Q: What does a small protein need in order to hold a surface that is greasy in the middle and positively charged along one side? The target here is a helix-turn-helix DNA-binding domain protein. Its site offers nonpolar side chains (Leu8, Leu13, Leu65, Ala70, Val81, Phe84), the broad ring of Tyr67, polar groups on Thr9, Asn10, Thr82 and Thr85, and the basic residues Arg46, Arg63 and Lys66. A binder has to cover the greasy part without burying charge, yet still answer the basic edge.

Target sequence: MSEHHYSLTNRDLGRRLQQLRMAAGMSAETLSGAASPLLDGAPEVRQGFLNRVGLARIEGARRVLKYSEAVAIAKVLDIPVTAFTSDAAADAAAEVLARRHQEAS

The starting binder is an 89-residue minibinder.

Starting binder sequence: VSDLDELDPILGFMLWMAENALDALRAAGGDDDAVADVARAVAEIRDEIRRIRRERRRAPGGERARFERPLRRVKRILARIDDDVDDDQ

This is the structural model for those sequences.
Amino acid sequence: MSEHHYSLTNRDLGRRLQQLRMAAGMSAETLSGAASPLLDGAPEVRQGFLNRVGLARIEGARRVLKYSEAVAIAKVLDIPVTAFTSDAAADAAAEVLARRHQEAS
Amino acid sequence: VSDLDELDPILGFMLWMAENALDALRAAGGDDDAVADVARAVAEIRDEIRRIRRERRRAPGGERARFERPLRRVKRILARIDDDVDDDQ
Repeated sequence: MSEHHYSLTNRDLGRRLQQLRMAAGMSAETLSGAASPLLDGAPEVRQGFLNRVGLARIEGARRVLKYSEAVAIAKVLDIPVTAFTSDAAADAAAEVLARRHQEAS
Repeated sequence: VSDLDELDPILGFMLWMAENALDALRAAGGDDDAVADVARAVAEIRDEIRRIRRERRRAPGGERARFERPLRRVKRILARIDDDVDDDQ
């Protein structure tokens, strides 16, 4: 087992995803609906690949976050995908998202 | 900020995601052929990242654009892994 497993876990990624989504003021349904069409590869059924339930499972660490999903979510939120890689990066991105959301409101 | 501006953090994240997907597939008792395919893909990603890092050390002042194709290849391999991973896990 490589040492980089100690720096990231599925629980960390789920928690950071939820933090970022909430900072943006988005429901799981809204974020998954916006991110699903952006997934890499050949989409067959966009809404069947990432939906509200799948996103909730990722946030609860019951389902792994795929790299393509992290990229799509980061693009919807307009943050760097490295926002998922540490608590400090997630906190910084969440602050940006919260300010954008407040300004749009 | 482009992936080329944060190349080293992005490479590390992509490798971790690939290895995590393999670990999850194994933990769920994934099909032997799927496990072998994902393991091979992880090895391809690891090798490509090593090549990128060697090239960066060899010519640190070289053009960033030289990493566009290798980075795109790593992303394409990750998409393959995503296709092999069962969402029900």

A: In the starting model, binder helix 1 lays Ile10, Phe13, Met14, Trp16 and Met17 on the target, while Glu6 and Asn20 add hydrogen bonds to the target's Thr82 and Asn10. Helix 3 brings Leu78 to Tyr67 and Asp82 to Lys66 and Ser68, and in the loop after it Asp87 pairs with Arg63 and Lys66. All the structures are computed, and every verdict on binding is a model's estimate of how good the interface looks, not a measurement. Each mutant below is compared with the baseline, the best design so far.

Q: The first mutant carries W16H, in the middle of binder helix 1. What does trading a large aromatic side chain for a smaller, more polar one do?

A: The mutation is expected to hurt, so the baseline stays as it is. Trp16 covers the target's Leu8, Thr9 and Leu13. His16 keeps only Leu8, adding a hydrogen bond to its backbone, and binder Asn20 loses its bond to the target's Asn10. The likely reason is lost nonpolar surface, which one new hydrogen bond does not repay.

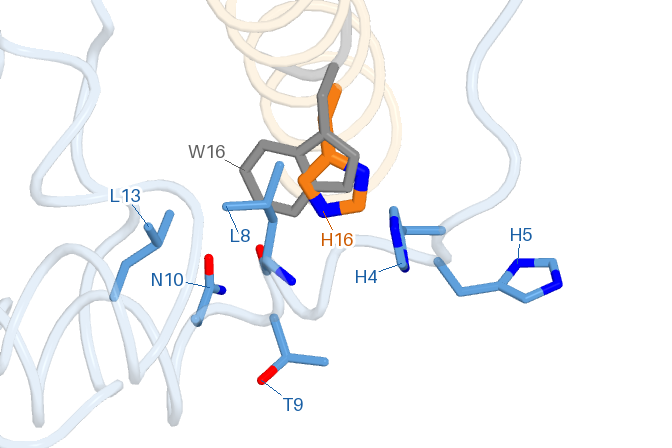
W16H with the old side chain in gray, the new one in orange and the target's residues, including Leu8, Thr9 and Leu13, in blue. Here and below, any dashes link polar atoms that lie close in one sampled model; the text counts only contacts that most of the models share.

Q: One turn further along helix 1, M17A shortens a long, flexible side chain to a single methyl group. Does the interface tolerate it?

A: Predicted affinity falls, and Met17 is kept. Met17 lies against the target's Leu65, Lys66 and Tyr67, whereas Ala17 hardly reaches Tyr67. Binder Pro9 and Phe13 pick up contacts with Thr85 and Ala70, but Phe13 lets go of Leu8 and Asn20 again loses Asn10. Alanine is probably too small to fill the space.

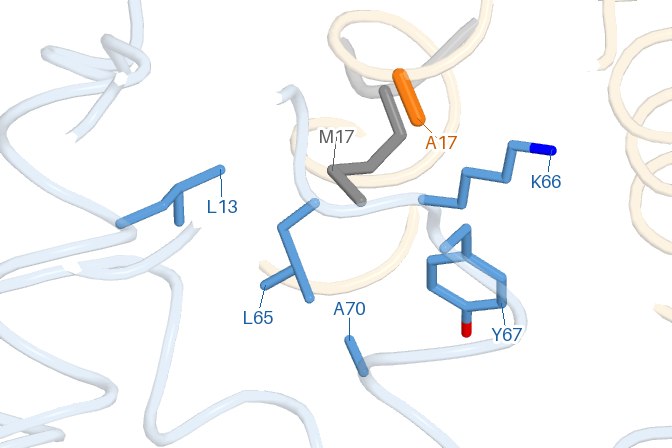
M17A beside the target's Leu13, Leu65, Lys66, Tyr67 and Ala70.

Q: Now helix 3, where L78W replaces a mid-sized nonpolar residue with the largest one. Is bigger better?

A: No: this mutant is expected to bind much worse, and it is set aside. In the baseline Leu78 rests on the target's Tyr67. With Trp78 the model no longer settles on a reliable placement for the binder, so there are no new contacts to read. A plausible cause is bulk, since tryptophan needs far more room than leucine.

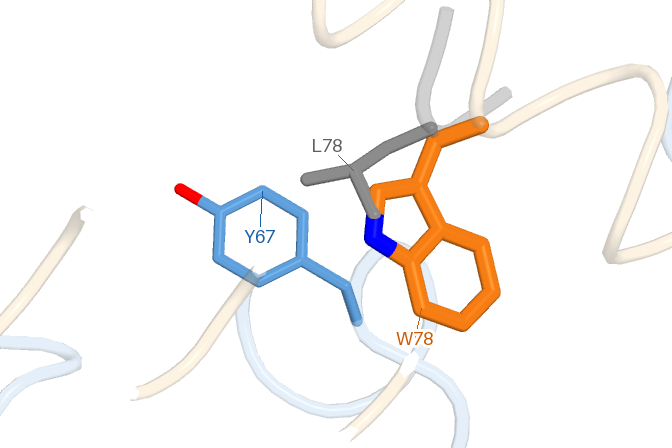
L78W and the target's Tyr67.

Q: The same position can be tested for polarity instead of size. What follows from L78E?

A: A large drop in predicted affinity follows, and Leu78 remains in the baseline. Once more the model finds no dependable way to dock the mutant, and the contact with the target's Tyr67 cannot be counted on. Here the inference is about charge: glutamate is a poor substitute for a greasy side chain lying against an aromatic ring.

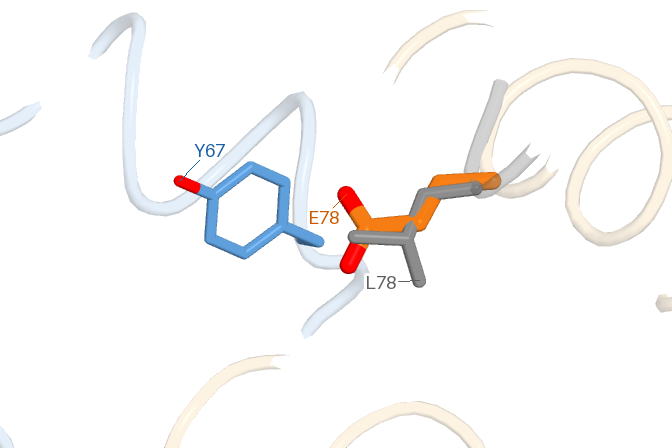
L78E, laid onto the earlier design's pose, with the target's Tyr67.

Q: Back on helix 1, F13N puts a small polar amide where an aromatic ring has been. How much depends on that ring?

A: A great deal, it seems, because the mutation is expected to hurt badly and is not kept. Phe13 touches the target's Leu8, Leu13, Tyr67, Phe84 and Thr85, more of the site than any other binder residue. Asn13 leaves the model without a trustworthy arrangement. An amide is probably too polar for such largely nonpolar surroundings.

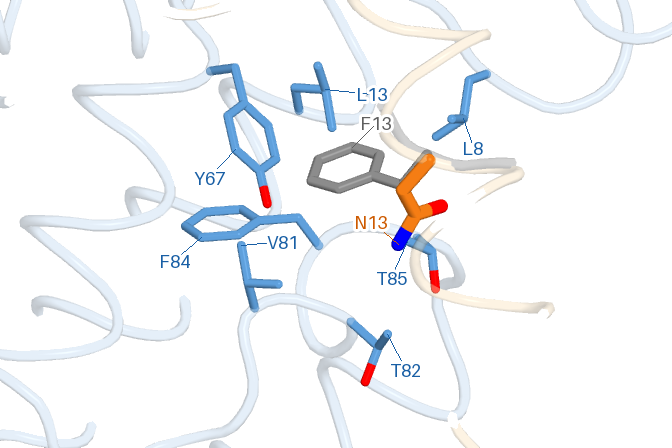
F13N, laid onto the earlier design's pose, among target residues including Leu8, Leu13, Tyr67, Phe84 and Thr85.

Q: E19D, also on helix 1, keeps the negative charge and removes one carbon. Can so mild a mutation matter?

A: It can, since predicted affinity falls and the baseline keeps Glu19. That residue only grazes the target's His5, and Asp19 has no lasting contact at all. Yet the whole binder moves: Glu6 and Ile10 lose Thr82, and Phe13 swaps Leu8 for Ala70. The shorter side chain may reach less well, but the contacts do not explain why the binder shifts.

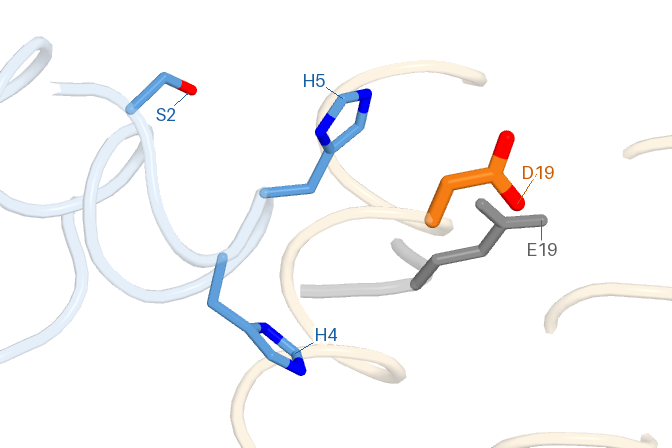
E19D near the target's Ser2, His4 and His5.

Q: Near the end of helix 3, D82R reverses a charge. What happens beside the target's basic edge?

A: This mutant is expected to be far worse, so Asp82 stays. Asp82 sits against the target's Lys66, bonds to it through its own backbone, and uses its side chain to hydrogen-bond with Ser68. With Arg82 no placement is predicted with any confidence. Repulsion between arginine and the positively charged Lys66 is the simplest explanation.

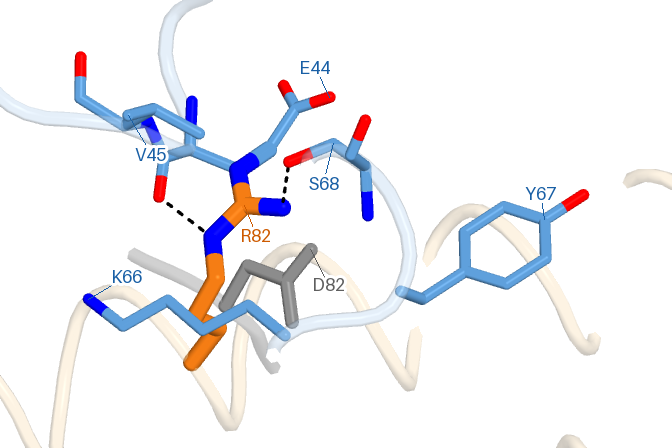
D82R with the target's Glu44, Val45, Lys66, Tyr67 and Ser68.

Q: What if position 82 loses its charge rather than reversing it? The next mutant has D82N, together with P9L near the start of helix 1.

A: The pair is expected to hurt, and neither mutation is carried forward. Asn82 still touches the target's Lys66 but gives up its hydrogen bonds, while Leu9, like Pro9, hardly meets Thr82. The binder shifts: Asp86 gains a salt bridge with Lys66, and Asp87 trades Arg63 for Arg46. Losing a negative charge beside lysine may contribute, though the two mutations cannot be separated here.

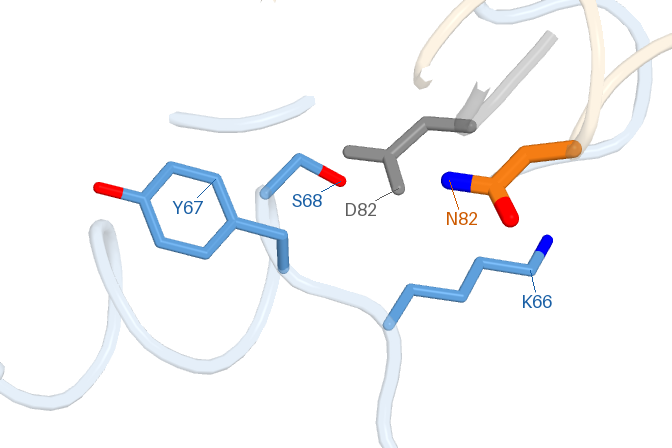
D82N with the target's Lys66, Tyr67 and Ser68.

Q: P9L returns, this time with K75Q on helix 3, which swaps a charged side chain for a neutral one. How does this pair fare?

A: It is expected to help, and both mutations join the baseline. Leu9 now rests on the target's Thr82 and Gln75 on Tyr67, where Pro9 and Lys75 made only glancing contact. Phe13 also gains Ala70. In exchange, Glu6 loses Thr82 and Asp82 loses its bonds to Ser68. Added contact at both sites is a reasonable explanation, but the credit belongs to the pair.

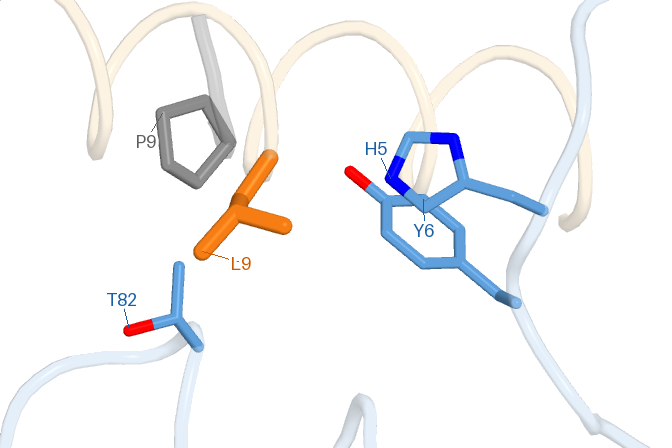
P9L beside the target's His5, Tyr6 and Thr82.

Q: The baseline now holds Leu9 and Gln75. Does W16H behave differently in this setting?

A: Predicted affinity falls steeply, and Trp16 is retained. As before, His16 hydrogen-bonds to the backbone of the target's Leu8 and touches its side chain, but loses Thr9 and Leu13. Met17 gains Leu13, while Phe13 loses it and Ile10 loses Val81. The net loss of nonpolar contact probably outweighs the gain.

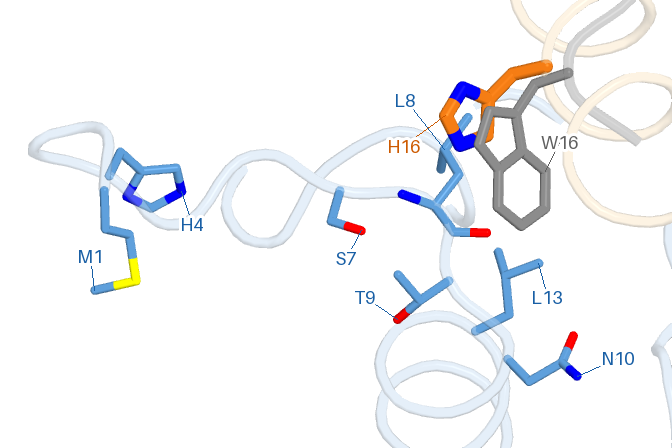
W16H in the updated baseline, with target residues including Leu8, Thr9, Asn10 and Leu13.

Q: The next mutant combines M17H on helix 1 with D86L in the loop after helix 3. What becomes of the interface?

A: Together they are expected to hurt severely, and the baseline does not change. His17 keeps the target's Lys66 and Tyr67 and gains a hydrogen bond to the Tyr67 backbone, but drops Leu65. Leu86 gives up a salt bridge with Lys66 to lie on Phe49. The binder shifts and Asn20 loses Asn10. The lost charge pairing may matter, but nothing here separates the two mutations.

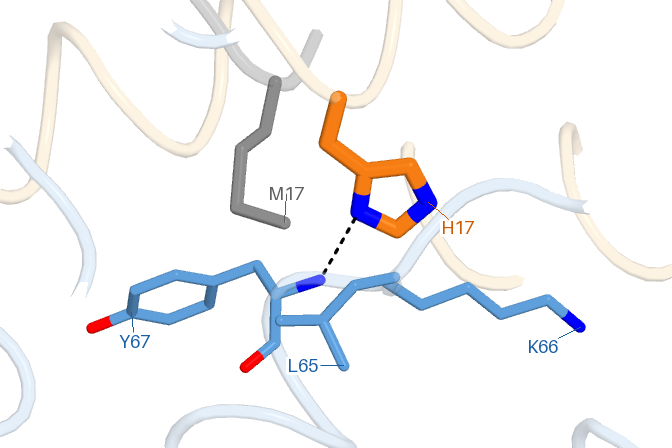
M17H with the target's Leu65, Lys66 and Tyr67.

Q: At position 13, F13L exchanges the aromatic ring for a smaller, branched nonpolar side chain. Is the ring itself needed?

A: Apparently not: predicted affinity rises, and Leu13 enters the baseline. The contacts alone would not suggest it, because Phe13 reaches the target's Leu8, Leu13, Tyr67, Ala70, Val81, Phe84 and Thr85, while the binder's Leu13 keeps only Tyr67 and Thr85. Leucine does preserve the nonpolar character, and it may simply fit more comfortably.

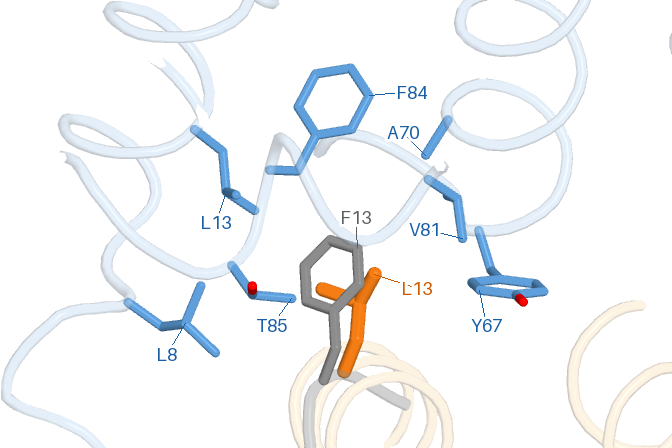
F13L among the target's Leu8, Leu13, Tyr67, Ala70, Val81, Phe84 and Thr85.

Q: With Leu13 in place, M17D sets a short, negatively charged side chain on helix 1, not far from a lysine. Can it make use of that neighbor?

A: There is no sign that it does. The mutant is expected to be much worse, and Met17 stays. Met17 covers the target's Leu65, Lys66 and Tyr67, and with Asp17 the model cannot place the binder reliably. Aspartate is short and charged, so it probably cannot replace methionine's nonpolar contact.

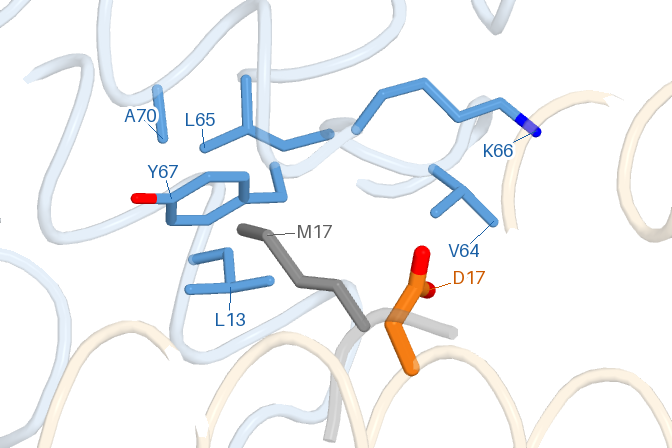
M17D near the target's Leu13, Val64, Leu65, Lys66, Tyr67 and Ala70.

Q: If position 13 accepts something smaller than phenylalanine, how far can the trimming go? L13A tries a lone methyl group.

A: Not this far, for the mutation is expected to hurt greatly, and the binder's Leu13 is kept. Leu13 holds the target's Tyr67 and Thr85. Ala13 leaves no confidently predicted arrangement. Alanine is nonpolar too, so the likely shortfall is size.

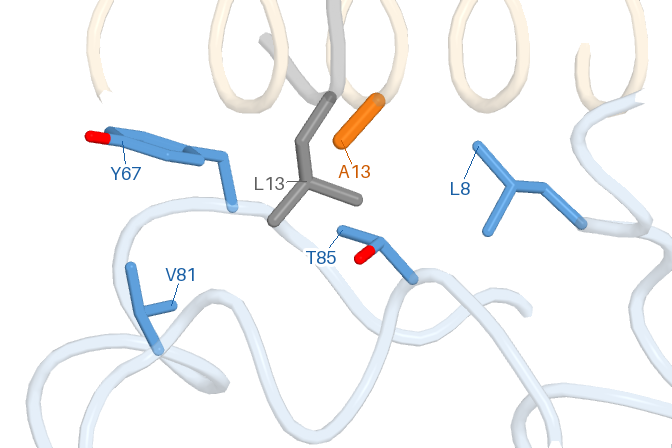
L13A with the target's Leu8, Tyr67, Val81 and Thr85.

Q: M17S brings a small side chain that can hydrogen-bond. Would that make up for the lost length?

A: It would not, as predicted affinity drops sharply and the baseline keeps Met17. Ser17 bonds to the backbone of the target's Tyr67 and still touches that residue, but Leu65 and Lys66 are lost. The binder shifts, and Asn20 parts from Asn10. One hydrogen bond seems a poor trade for methionine's nonpolar surface.

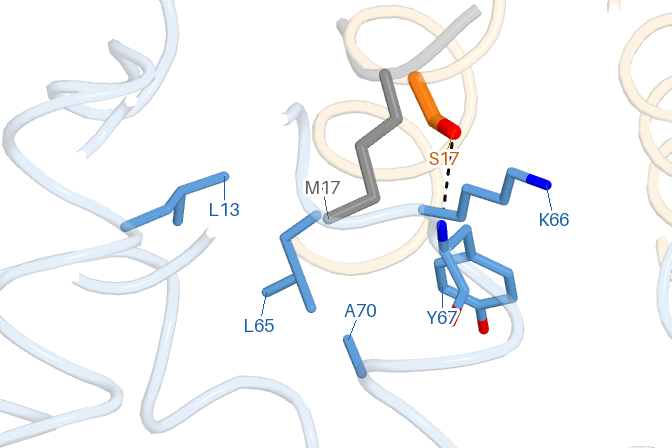
M17S beside the target's Leu13, Leu65, Lys66, Tyr67 and Ala70.

Q: One turn back from Met17 on the same helix, M14K introduces a long, positively charged side chain. How does the site receive it?

A: Badly, by this prediction: the mutant is expected to be far worse, and Met14 remains. Met14 lies on the target's Tyr67, while Lys14 finds no stable partner. The binder moves, Ile10 loses Val81 and Thr82, and Trp16 loses Thr9. The probable cause is a charge placed where a nonpolar side chain had been.

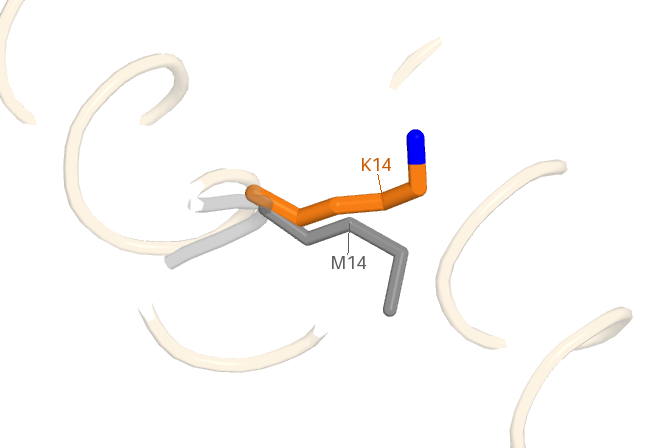
M14K, with the old binder laid onto the new pose and no target residue close enough to be drawn.

Q: W16H can also be tried in the baseline that carries the binder's Leu13. Does the neighbor at position 13 change the answer?

A: It does. Here the mutation is expected to help, and His16 joins the baseline. His16 touches only the target's Leu8, losing Thr9 and Leu13, but the binder settles differently: Leu9 gains Thr85, Ile10 gains Tyr67 and Met17 gains Leu13. These new nonpolar contacts may repay what tryptophan gave up, as they did not when Phe13 was present.

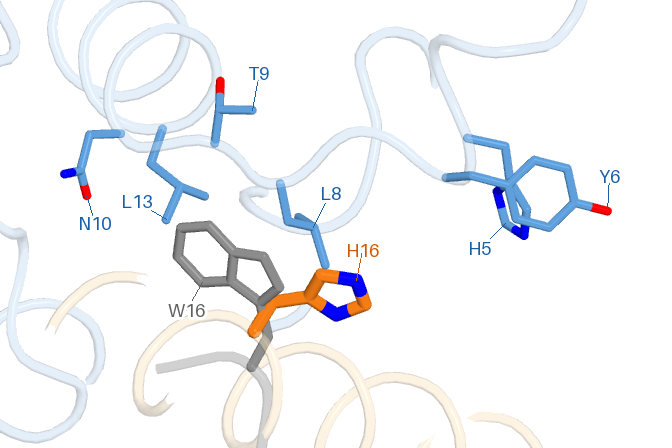
W16H in the Leu13 baseline, with the target's His5, Tyr6, Leu8, Thr9, Asn10 and Leu13.

Q: Which design comes out best overall, and what does this target want from a binder?

A: The best is this last mutant, which combines P9L, F13L, W16H and K75Q and is predicted to bind far better than the starting design.

Final binder sequence: VSDLDELDLILGLMLHMAENALDALRAAGGDDDAVADVARAVAEIRDEIRRIRRERRRAPGGERARFERPLRRVQRILARIDDDVDDDQ

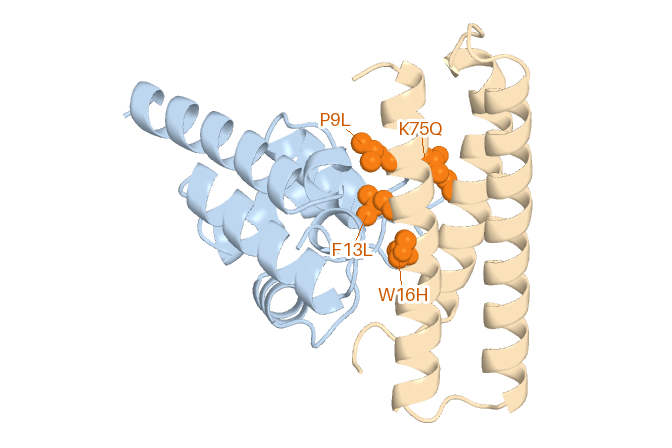
The whole final complex, with the target in pale blue, the binder in pale orange and the side chains that differ from the start as orange spheres.

The predictions favor a nonpolar face on helix 1, centered on the target's Tyr67. Position 13 wants a mid-sized greasy side chain: leucine does better than phenylalanine, while alanine and asparagine fail. Position 17 wants methionine's length and nonpolar character; alanine, serine and aspartate all lose, as does histidine, though that came with D86L. Met14 should not become lysine. On helix 3, Leu78 suits Tyr67, and neither a bulkier nor a charged replacement is favored.

Beside the target's Lys66, an acidic residue at position 82 looks safest. Arginine is strongly disfavored there, and asparagine is doubtful, having been tried only alongside P9L. Leu9 and Gln75 are favored as a pair, with their separate shares unknown. Glu19 is best left alone, even though its contacts do not show why. Position 16 depends on its surroundings: histidine is favored with Leu13 but not with Phe13, so a mutation rejected in one baseline can merit another try in the next.